Side-chain replacements in a minibinder against a Roadblock/LAMTOR2 domain protein

The target is a Roadblock/LAMTOR2 domain-containing protein from Candidatus Nitrosotenuis uzonensis. The site is a largely helical surface where methionine and leucine side chains lie among polar and acidic ones, next to a positively charged loop.

Target sequence: MLMSVSLERTQEISFLCKNLLSIEKIICASVVNNRGKIIESEFKNNILNLSDTELEMLYMQRALQTSMIKELDCKLGKWSYTITDRDFIVEIIIPFDDGMIFIAAESGIKIHNLIPQIHEIIDASIDIETKESVSC

Starting binder, 92 residues: MSDREELARRLYAKLEREFNRFRRAAAAAGDLSDEERDRADLDAFDALFDIPDRPGGEDPEDRAWARSVGRQIIWEFWLRVQRARAERRRRR

A model of the two together, with the target as the first chain:
């Protein structure tokens, strides 16, 4: 029997992405697995100006990077988020399941104000059964 | 040499063989567009993930360790691809 999270989990993730876009400054929200594959994605406006292939290359790179970041969780504490601040957008990456939530927001936003709002939406939208990685 | 060092060596060899097969296939295909090359690279890396994700020792700790080491190796190959990609873009 397939272990399908399945339809219900997929619907939760879709709901999460849509709810993240309720935050005014967020442009895009994607849940991406540990192989860089999109599980669900929502966009307000396509301001990223990336082709499908360029976006896939970005997600592949981020999936590899997040794998390496998690390596030190047992020594440095659990990774909370990564921010990449750019001229046009801010990338915010949050661990989620075996992969990540990728969020793009308008540049110039005060990130420390945004992070708690994002976490509230994650908590409200999804039944988080994320376990820490096995012991070190 | 530990059992884990031997496993890492085997993982590297498997990953390197598969990576080189994709590189040779891309070279044989000739004048790929940038998008076609990027697609081929993405397909290659998707295939590479299968190697460390495959059960190796059946012990959950060994599986987790193999995934971790394998992904570090894949990251090194990714950097080679990105360097080559950047070089091609400069020549244009």
């Amino acid at each position: 029997m397939l272990m399908s999270v399945s339809l219900e989990r997929t619907q939760e993730i879709s709901f999460l992405c849509k709810n993240l876009l309720s935050i005014e400054k967020i442009i895009c929200a994607s849940v991406v697995n540990n192989r860089g594959k999109i599980i669900e994605s929502e966009f307000k406006n396509n301001i990223l100006n990336l082709s499908d292939t360029e976006l896939e290359m970005l997600y592949m790179q981020r999936a590899l990077q997040t794998s390496m970041i998690k390596e030190l969780d047992c020594k440095l504490g659990k990774w909370s988020y990564t921010i990449t601040d750019r001229d046009f957008i801010v990338e915010i990456i949050i661990p989620f399941d075996d992969g990540m939530i990728f969020i793009a927001a308008e540049s110039g936003i005060k990130i420390h104000n945004l992070i708690p709002q994002i976490h509230e939406i994650i908590d409200a939208s999804i039944d988080i059964e994320t376990k820490e990685s096995v012991s070190c | 040499m530990s059992d884990r060092e031997e496993l890492a060596r085997r993982l590297y060899a498997k990953l390197e063989r598969e990576f080189n097969r994709f590189r040779r296939a891309a070279a044989a295909a000739g004048d790929l567009s940038d998008e076609e090359r990027d697609r081929a690279d993405l397909d290659a890396f998707d295939a590479l993930f299968d190697i460390p994700d495959r059960p190796g020792g059946e012990d959950p700790e060994d599986r987790a360790w193999a995934r971790s080491v394998g992904r570090q190796i894949i990251w090194e190959f990714w950097l080679r691809v990105q360097r080559a990609r950047a070089e091609r873009r400069r020549r244009r």

The binder initially meets the target through its second and third helices. Helix 2 lies against target M57, M60 and L64 and forms salt bridges with target R35 and E56. Helix 3 contacts the target from M57 to E71 and reaches its loop at N34. All structures and binding changes described here are computational predictions, not experimental observations. Each trial modifies the incumbent, the best design so far, and is compared with it. Replacements always refer to binder residues.

Trial 1. With S68D, W75H and R85H, all in helix 3, predicted binding is greatly diminished. Position 68 loses its hydrogen bond to target E71, and position 85 leaves target M57. The smaller ring at 75 keeps target L64 and M68 but no longer reaches Q61 or Q65. Elsewhere, binder R39 gains a hydrogen bond to target T53, while binder W78 loses one to target Q61. The effects cannot be separated, and the starting design remains the incumbent.

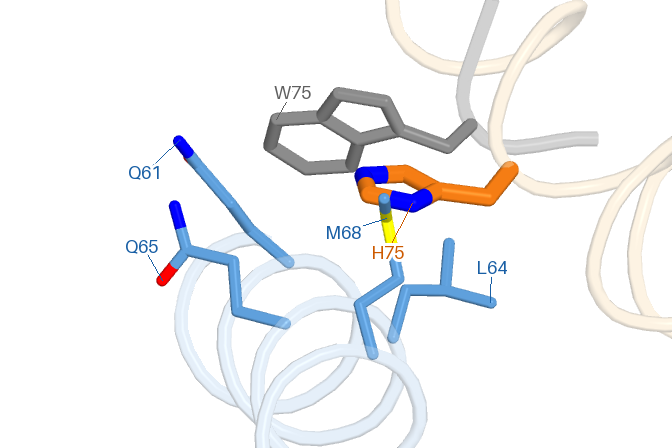
W75H is shown with target Q61, L64, Q65 and M68, the old side chain in gray, the new in orange and target residues in blue. Here and below, any dashes link polar atoms that lie close in one sampled model; the text follows the consensus of the predictions, so the two can differ.

Trial 2. The model suggests that D38N, Q72R and W78F together enhance recognition of the target. In helix 2, asparagine 38 adds a hydrogen bond to target T53. In helix 3, arginine 72 turns a marginal contact with target E71 into a salt bridge. Phenylalanine 78 cannot donate tryptophan's hydrogen bond to target Q61, yet still covers M57, M60, Q61 and L64. The new polar pairings plausibly contribute, and all three replacements are carried forward.

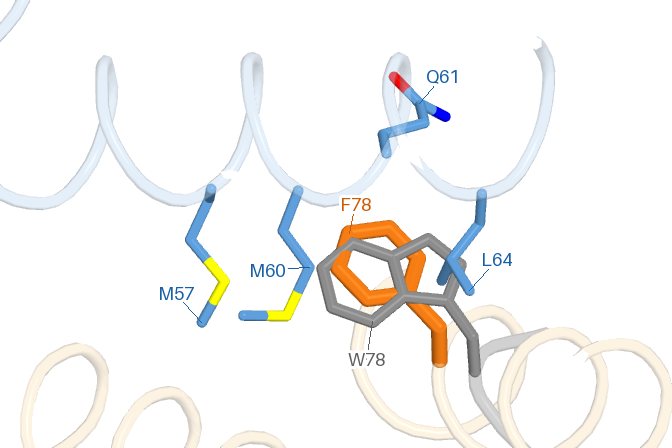
W78F is shown with target M57, M60, Q61 and L64.

Trial 3. The R72V replacement reduces predicted affinity for the target. Valine rests against target M68, but its short, uncharged side chain cannot form the salt bridge with target E71. Because this is the only replacement, the result suggests that the charge pair is worth more than the nonpolar contact. The incumbent keeps R72.

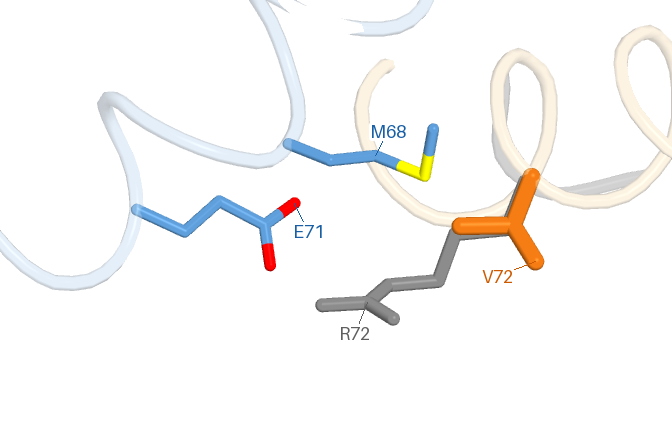
R72V is shown with target M68 and E71.

Trial 4. Once D53Q, R71T and W75L are in the sequence, affinity is expected to be much lower. In the incumbent, D53 pairs with target R35, R71 hydrogen-bonds to the backbone of target N34, and W75 spans target Q61, L64, Q65 and M68. The variant cannot be placed reliably on the target, so its contacts are unknown. It is discarded.

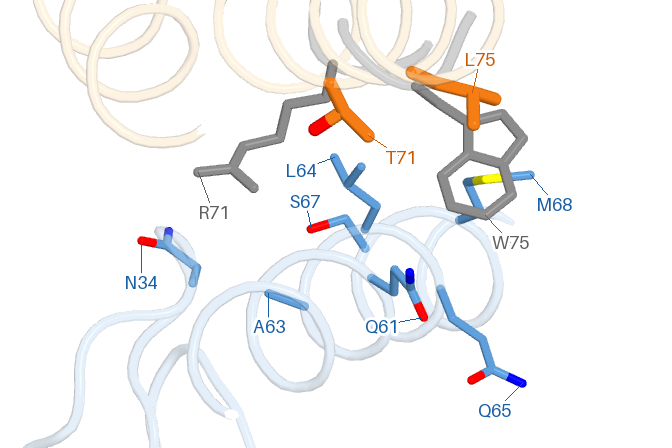
R71T and W75L are shown with target residues including N34, Q61, L64 and M68.

Trial 5. For the variant carrying R39S, L42Q, D53E and F78Q, modelled binding falls sharply. The replacements remove the arginine paired with target E56 and put polar amides in place of binder L42 and F78, which both cover target M57 and M60. Loss of nonpolar burial is a reasonable explanation, but no dependable bound structure is available to support it. The incumbent stands.

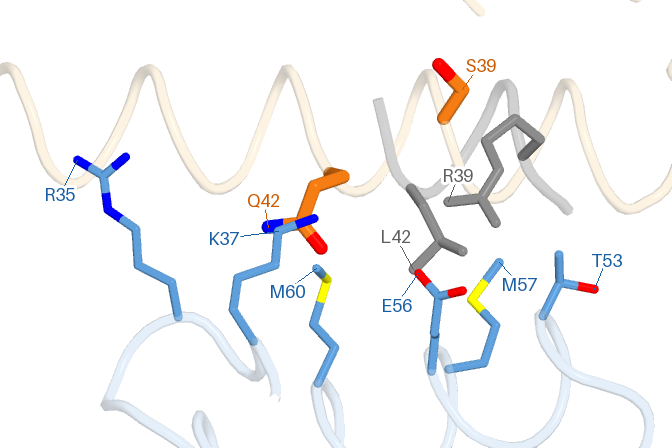
L42Q and R39S are shown with target T53, E56, M57 and M60, the variant superimposed on the earlier design's pose.

Trial 6. The model indicates that D46T, D50V, R71K and F78N strongly hinder recognition. Valine 50 gives up a salt bridge with target R35, while position 46 remains peripheral. Lysine 71 abandons target N34 for S67, M68 and a salt bridge with E71. Asparagine 78 hydrogen-bonds to target Q61 but loses M57, M60 and L64. The new polar contacts apparently fail to offset these losses, and none of the replacements is kept.

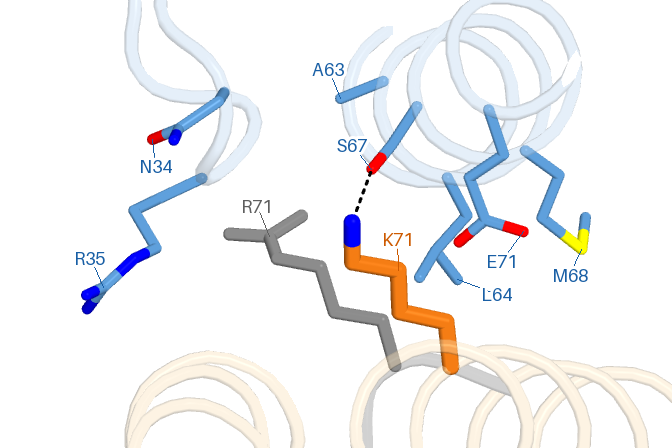
R71K is shown with target residues including N34, S67, M68 and E71.

Trial 7. The E35D replacement is roughly neutral with respect to computed affinity. The shorter acid in helix 2 loses the hydrogen bond to target S51 but still touches and hydrogen-bonds to target T53. The S51 bond therefore seems to add little. The incumbent is unchanged.

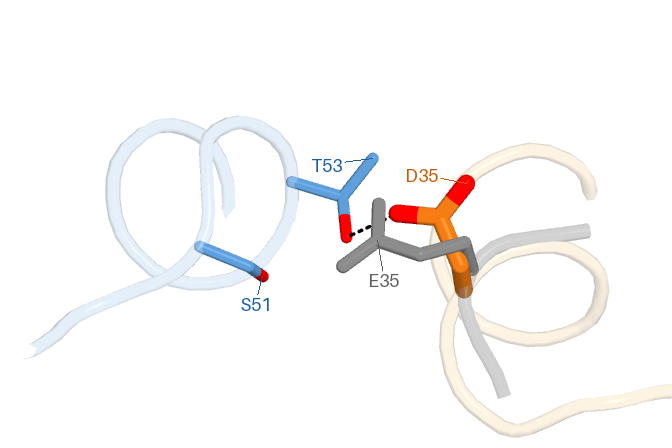
E35D is shown with target S51 and T53.

Trial 8. With G57V in the sequence, predicted affinity is higher. This position lies in a binder loop, and neither residue makes lasting contact with the target. Elsewhere, binder R71 gains a hydrogen bond to target S67. Valine restricts the backbone more than glycine and might steady the loop, but the contacts offer no direct explanation. G57V joins the incumbent.

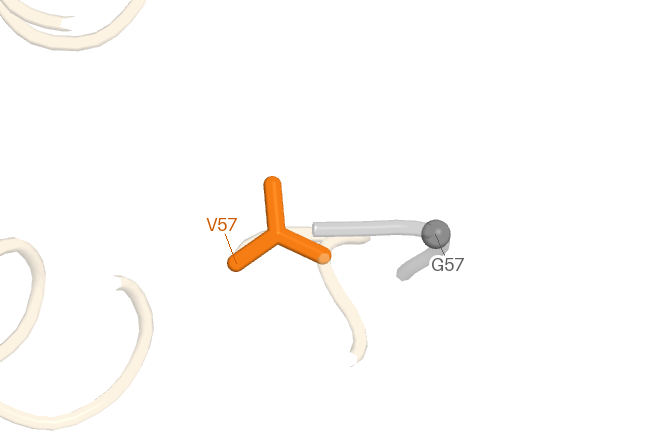
G57V is shown, with no target residue near enough to be drawn.

Trial 9. In the E35L, F49Q, R72H and W75Y variant, predicted binding is greatly diminished. Leucine 35 cannot hydrogen-bond to target S51 or T53, and histidine 72 loses the salt bridge with target E71. Glutamine 49 bonds to the backbone of target R35 but withdraws from M60 and L64. Tyrosine 75 exchanges contact with target Q61 for a hydrogen bond to Q65. Both lost charge pairing and lost burial may contribute, and the variant is dropped.

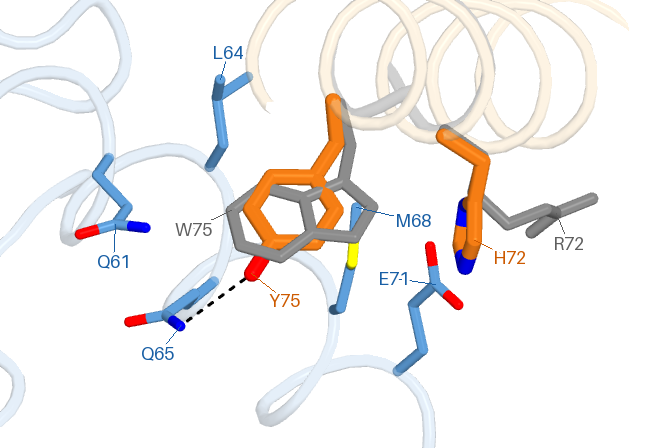
W75Y and R72H are shown with target Q61, L64, Q65, M68 and E71.

Trial 10. According to the model, F49M, R54Y and F78V severely hinder recognition. Methionine 49 retains target R35, M60 and L64, and loop position 54 stays off the interface. Valine 78, however, loses target M57 and M60 and only grazes Q61 and L64, suggesting that it is too short. Although binder F45 gains target M57, binder L42 loses target M60, and the bonds from binder D53 and R71 to target R35 and S67, respectively, disappear. The incumbent is retained.

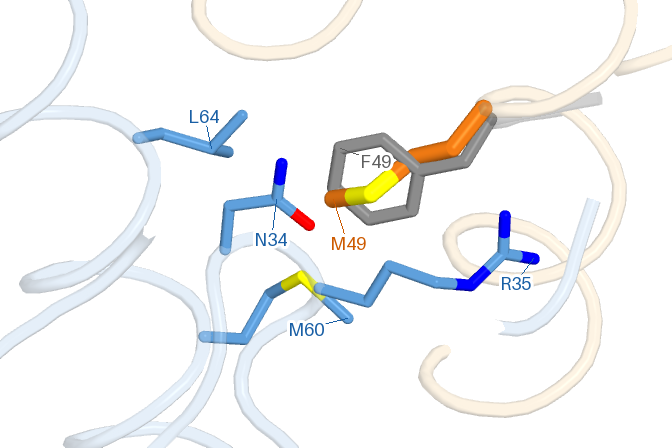
F49M is shown with target N34, R35, M60 and L64.

Trial 11. The S68A, R72Q and F78M replacements reduce modelled affinity. Target E71 loses both its hydrogen bond from position 68 and its salt bridge from position 72. Methionine 78 preserves much of the ring's packing but misses target M57. Binder F49 also slips off target M60, and binder R71 approaches the like-charged target R35. The lost salt bridge is a likely contributor, consistent with trial 3. Nothing is carried forward.

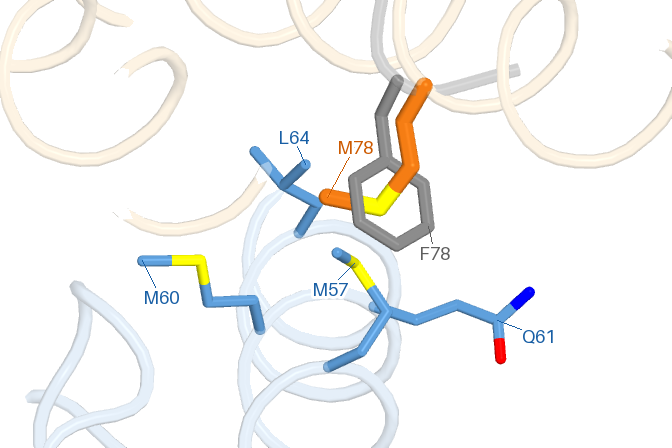
F78M is shown with target M57, M60, Q61 and L64.

Trial 12. Once E35Y, S68E and R71N are present, expected affinity is far lower. Tyrosine 35 loses the hydrogen bonds to target S51 and T53. Glutamate 68 sets a negative charge against target E71, which is probably repulsive. Asparagine 71 bonds to target S67 and E71 but no longer reaches the N34 backbone, and binder W75 loses target Q61, Q65 and M68. The disturbance thus extends beyond the replaced residues, and the incumbent stays.

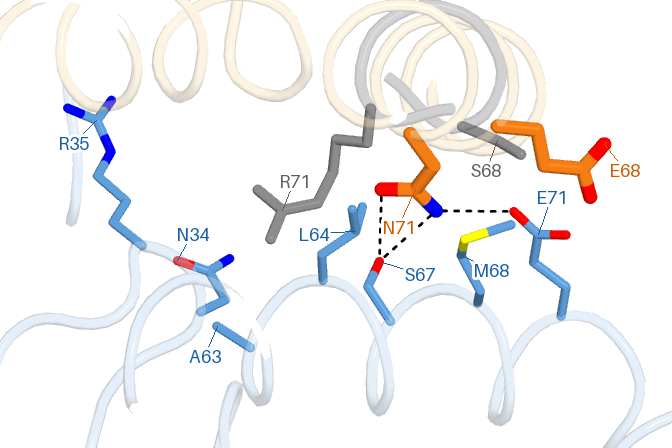
R71N and S68E are shown with target residues including N34, L64, S67 and E71.

Trial 13. With R39M, F49Q, S68G and F78Y, computed binding is diminished. Methionine 39 touches target T53 instead of pairing with E56, and glycine 68 has no hydroxyl to offer target E71. Glutamine 49 again trades target M60 and L64 for a bond to the R35 backbone. Tyrosine 78 bonds to target Q61 but leaves M57 and L64, while binder L42 loses target M60. The added hydrogen bonds appear insufficient compensation, and the set is rejected.

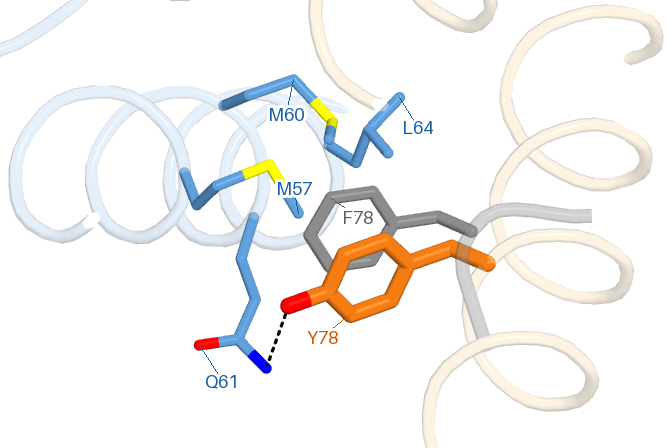
F78Y is shown with target M57, M60, Q61 and L64.

Trial 14. The model suggests that N38R, F45L, W75Y and F78D hinder recognition. Helix 2 changes little: arginine 38 keeps the bond to target T53 and also touches E54, and leucine 45 still meets target M60. In helix 3, tyrosine 75 loses target Q61 and Q65, aspartate 78 makes only a hydrogen bond to target Q61, and binder R71 loses its bond to target S67. A charge beside the nonpolar patch is plausibly costly. The incumbent stands.

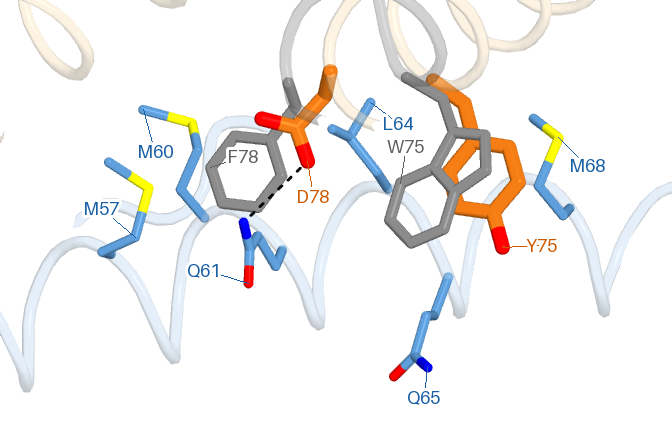
W75Y and F78D are shown with target M57, M60, Q61, L64, Q65 and M68.

Trial 15. The E35K, F49H, R71M and Q82E replacements greatly reduce predicted affinity. Lysine 35 loses the bonds to target S51 and T53, and the more polar ring at 49 loses target L64. Methionine 71 lacks arginine's hydrogen-bond donors and merely brushes target N34, L64 and S67. Position 82 is marginal before and after. No single cause is isolated, and the variant is set aside.

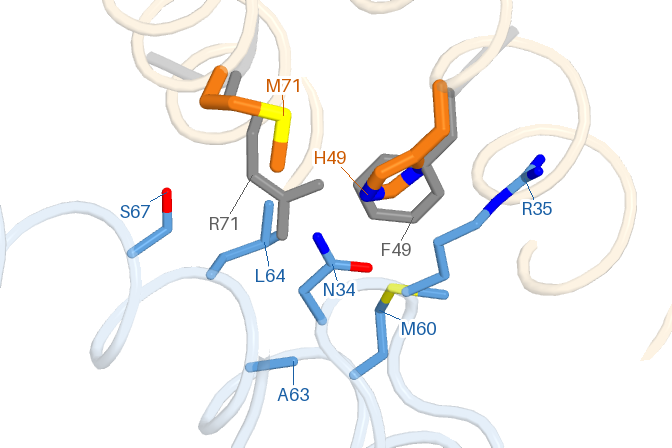
F49H and R71M are shown with target residues including N34, R35, M60, L64 and S67.

Trial 16. Once E6R, E35D, P52I and I74L are introduced, affinity is predicted to be higher. Position 6 in helix 1 and position 52 in helix 2 have no persistent target contact. Aspartate 35 keeps the bond to target T53, and leucine 74 meets target L64 as isoleucine does. Binder R71 gains a hydrogen bond to the backbone of target A63, while binder F78 loses target L64. E35D alone is about neutral in trial 7, which points toward the other replacements, though the contacts do not clearly explain the gain. All four enter the incumbent.

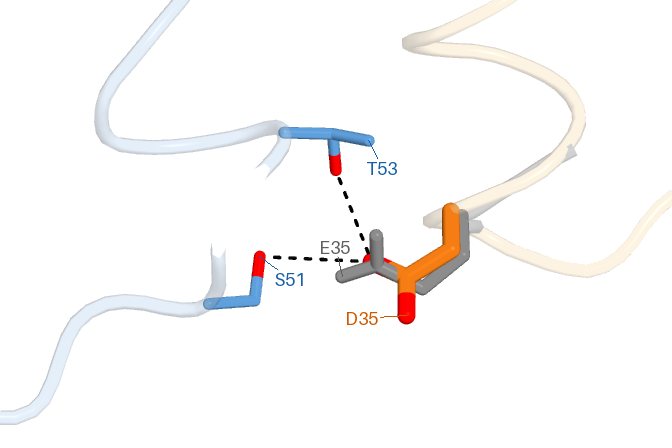
E35D is shown with target S51 and T53.

Trial 17. With W75H alone, predicted binding is essentially preserved. Histidine keeps target L64 and M68 while giving up Q61 and Q65, and binder Q82 gains a hydrogen bond to target Q61. A smaller ring therefore seems adequate here. This suggests that the decline in trial 1 involves S68D or R85H, although the surrounding sequence differs. The incumbent keeps W75.

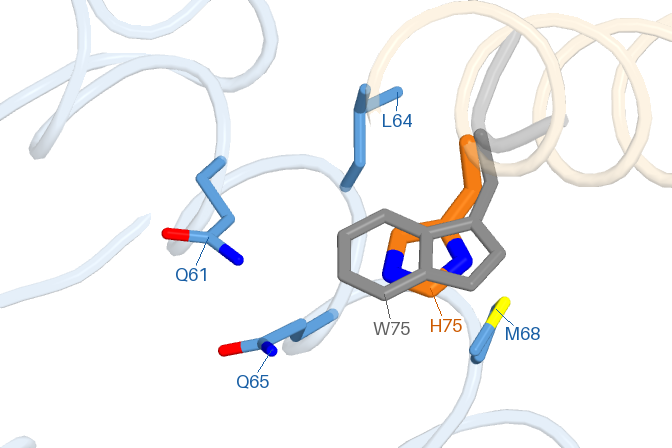
W75H is shown with target Q61, L64, Q65 and M68.

Trial 18. The model indicates that F49L, L74F, W75N and F78N impair recognition. Leucine 49 loses target M60 and L64, and position 74 shifts from target L64 to M60. Both asparagines touch target L64, with asparagine 75 also bonding to S67, but the broad coverage of the two rings is gone. Other contacts rearrange: binder D46 gains a salt bridge with target R35, for example, while binder S68 loses its bond to target E71. Poorer packing is a plausible cause, and the set is not kept.

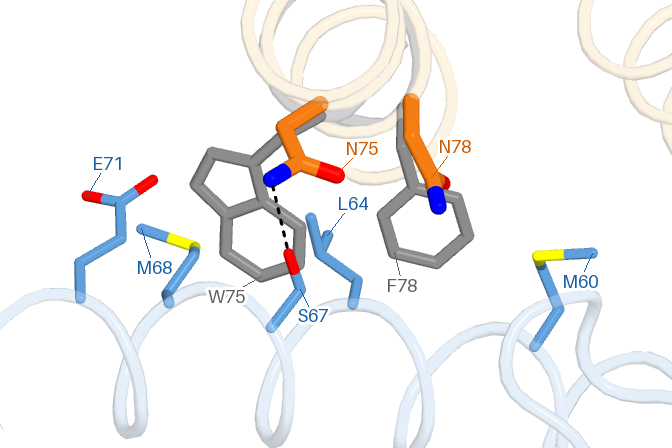
W75N and F78N are shown with target M60, L64, S67, M68 and E71, the old binder superimposed on the new pose.

Trial 19. The R39T, D41W and W75K replacements sharply reduce computed affinity. Threonine 39 loses the salt bridge with target E56, and tryptophan 41 in helix 2 reaches only target M57, which aspartate already contacts. Lysine 75 scarcely meets target L64 and M68. A flexible, charged chain probably suits these nonpolar residues less well than a ring, though its cost cannot be separated from the others. The incumbent is unchanged.

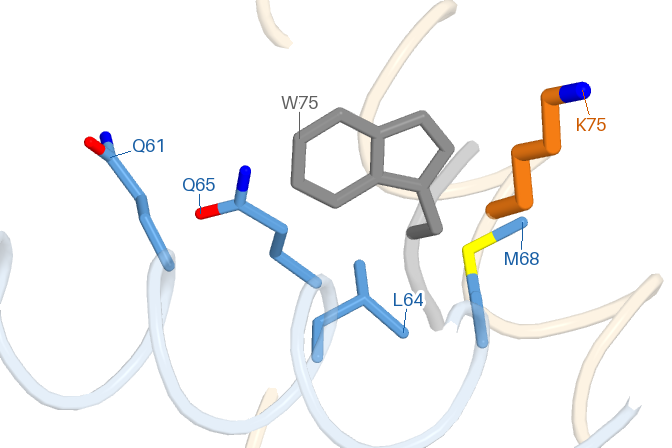
W75K is shown with target Q61, L64, Q65 and M68.

The best design overall comes from trial 16. It carries E6R, E35D, D38N, P52I, G57V, Q72R, I74L and W78F. Its predicted binding is far better than that of the starting design, and its interface is modelled with confidence.

Final binder: MSDRERLARRLYAKLEREFNRFRRAAAAAGDLSDDERNRADLDAFDALFDIIDRPGVEDPEDRAWARSVGRRILWEFFLRVQRARAERRRRR

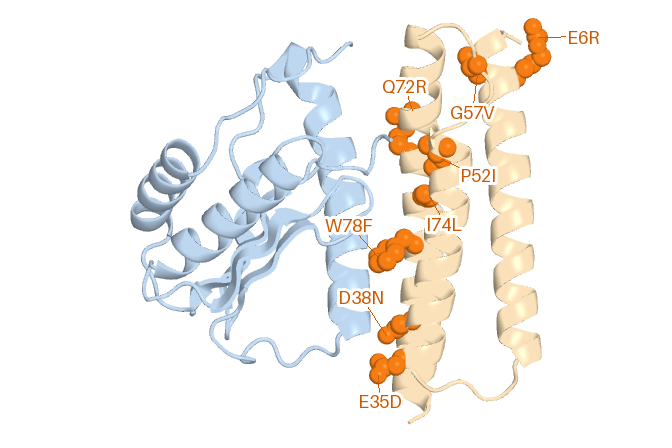
The whole final complex is shown with the target in pale blue, the binder in pale orange and side chains that differ from the start as orange spheres.

The predictions favor a binder that covers target M57, M60, L64 and M68 with nonpolar side chains, supplied here by L42, F45 and F49 of helix 2 and L74, W75 and F78 of helix 3. Phenylalanine is the best-supported choice at 49 and 78, since every variant that replaces it fares worse, although always alongside other replacements. At 75, tryptophan and histidine serve about equally.

Around this core, the predictions favor complementary polar groups. Binder D46, D50 and D53 face target K37 and R35, binder R39 pairs with target E56, and binder D35 and N38 hydrogen-bond to target T53, with either acid acceptable at 35. Target E71 takes a hydrogen bond from binder S68 and a salt bridge from binder R72, the only charge pair tested in isolation. Arginine at 71 offers the length and donors to reach target N34, A63 and S67, and every combination that removes it fares far worse. Positions outside the interface also deserve attention, as valine at binder position 57 shows.

The predictions disfavor combinations that exchange the central rings for small or charged side chains, trade nonpolar coverage for an isolated hydrogen bond, remove the partners of target R35, E56 or E71, or place an acid beside target E71.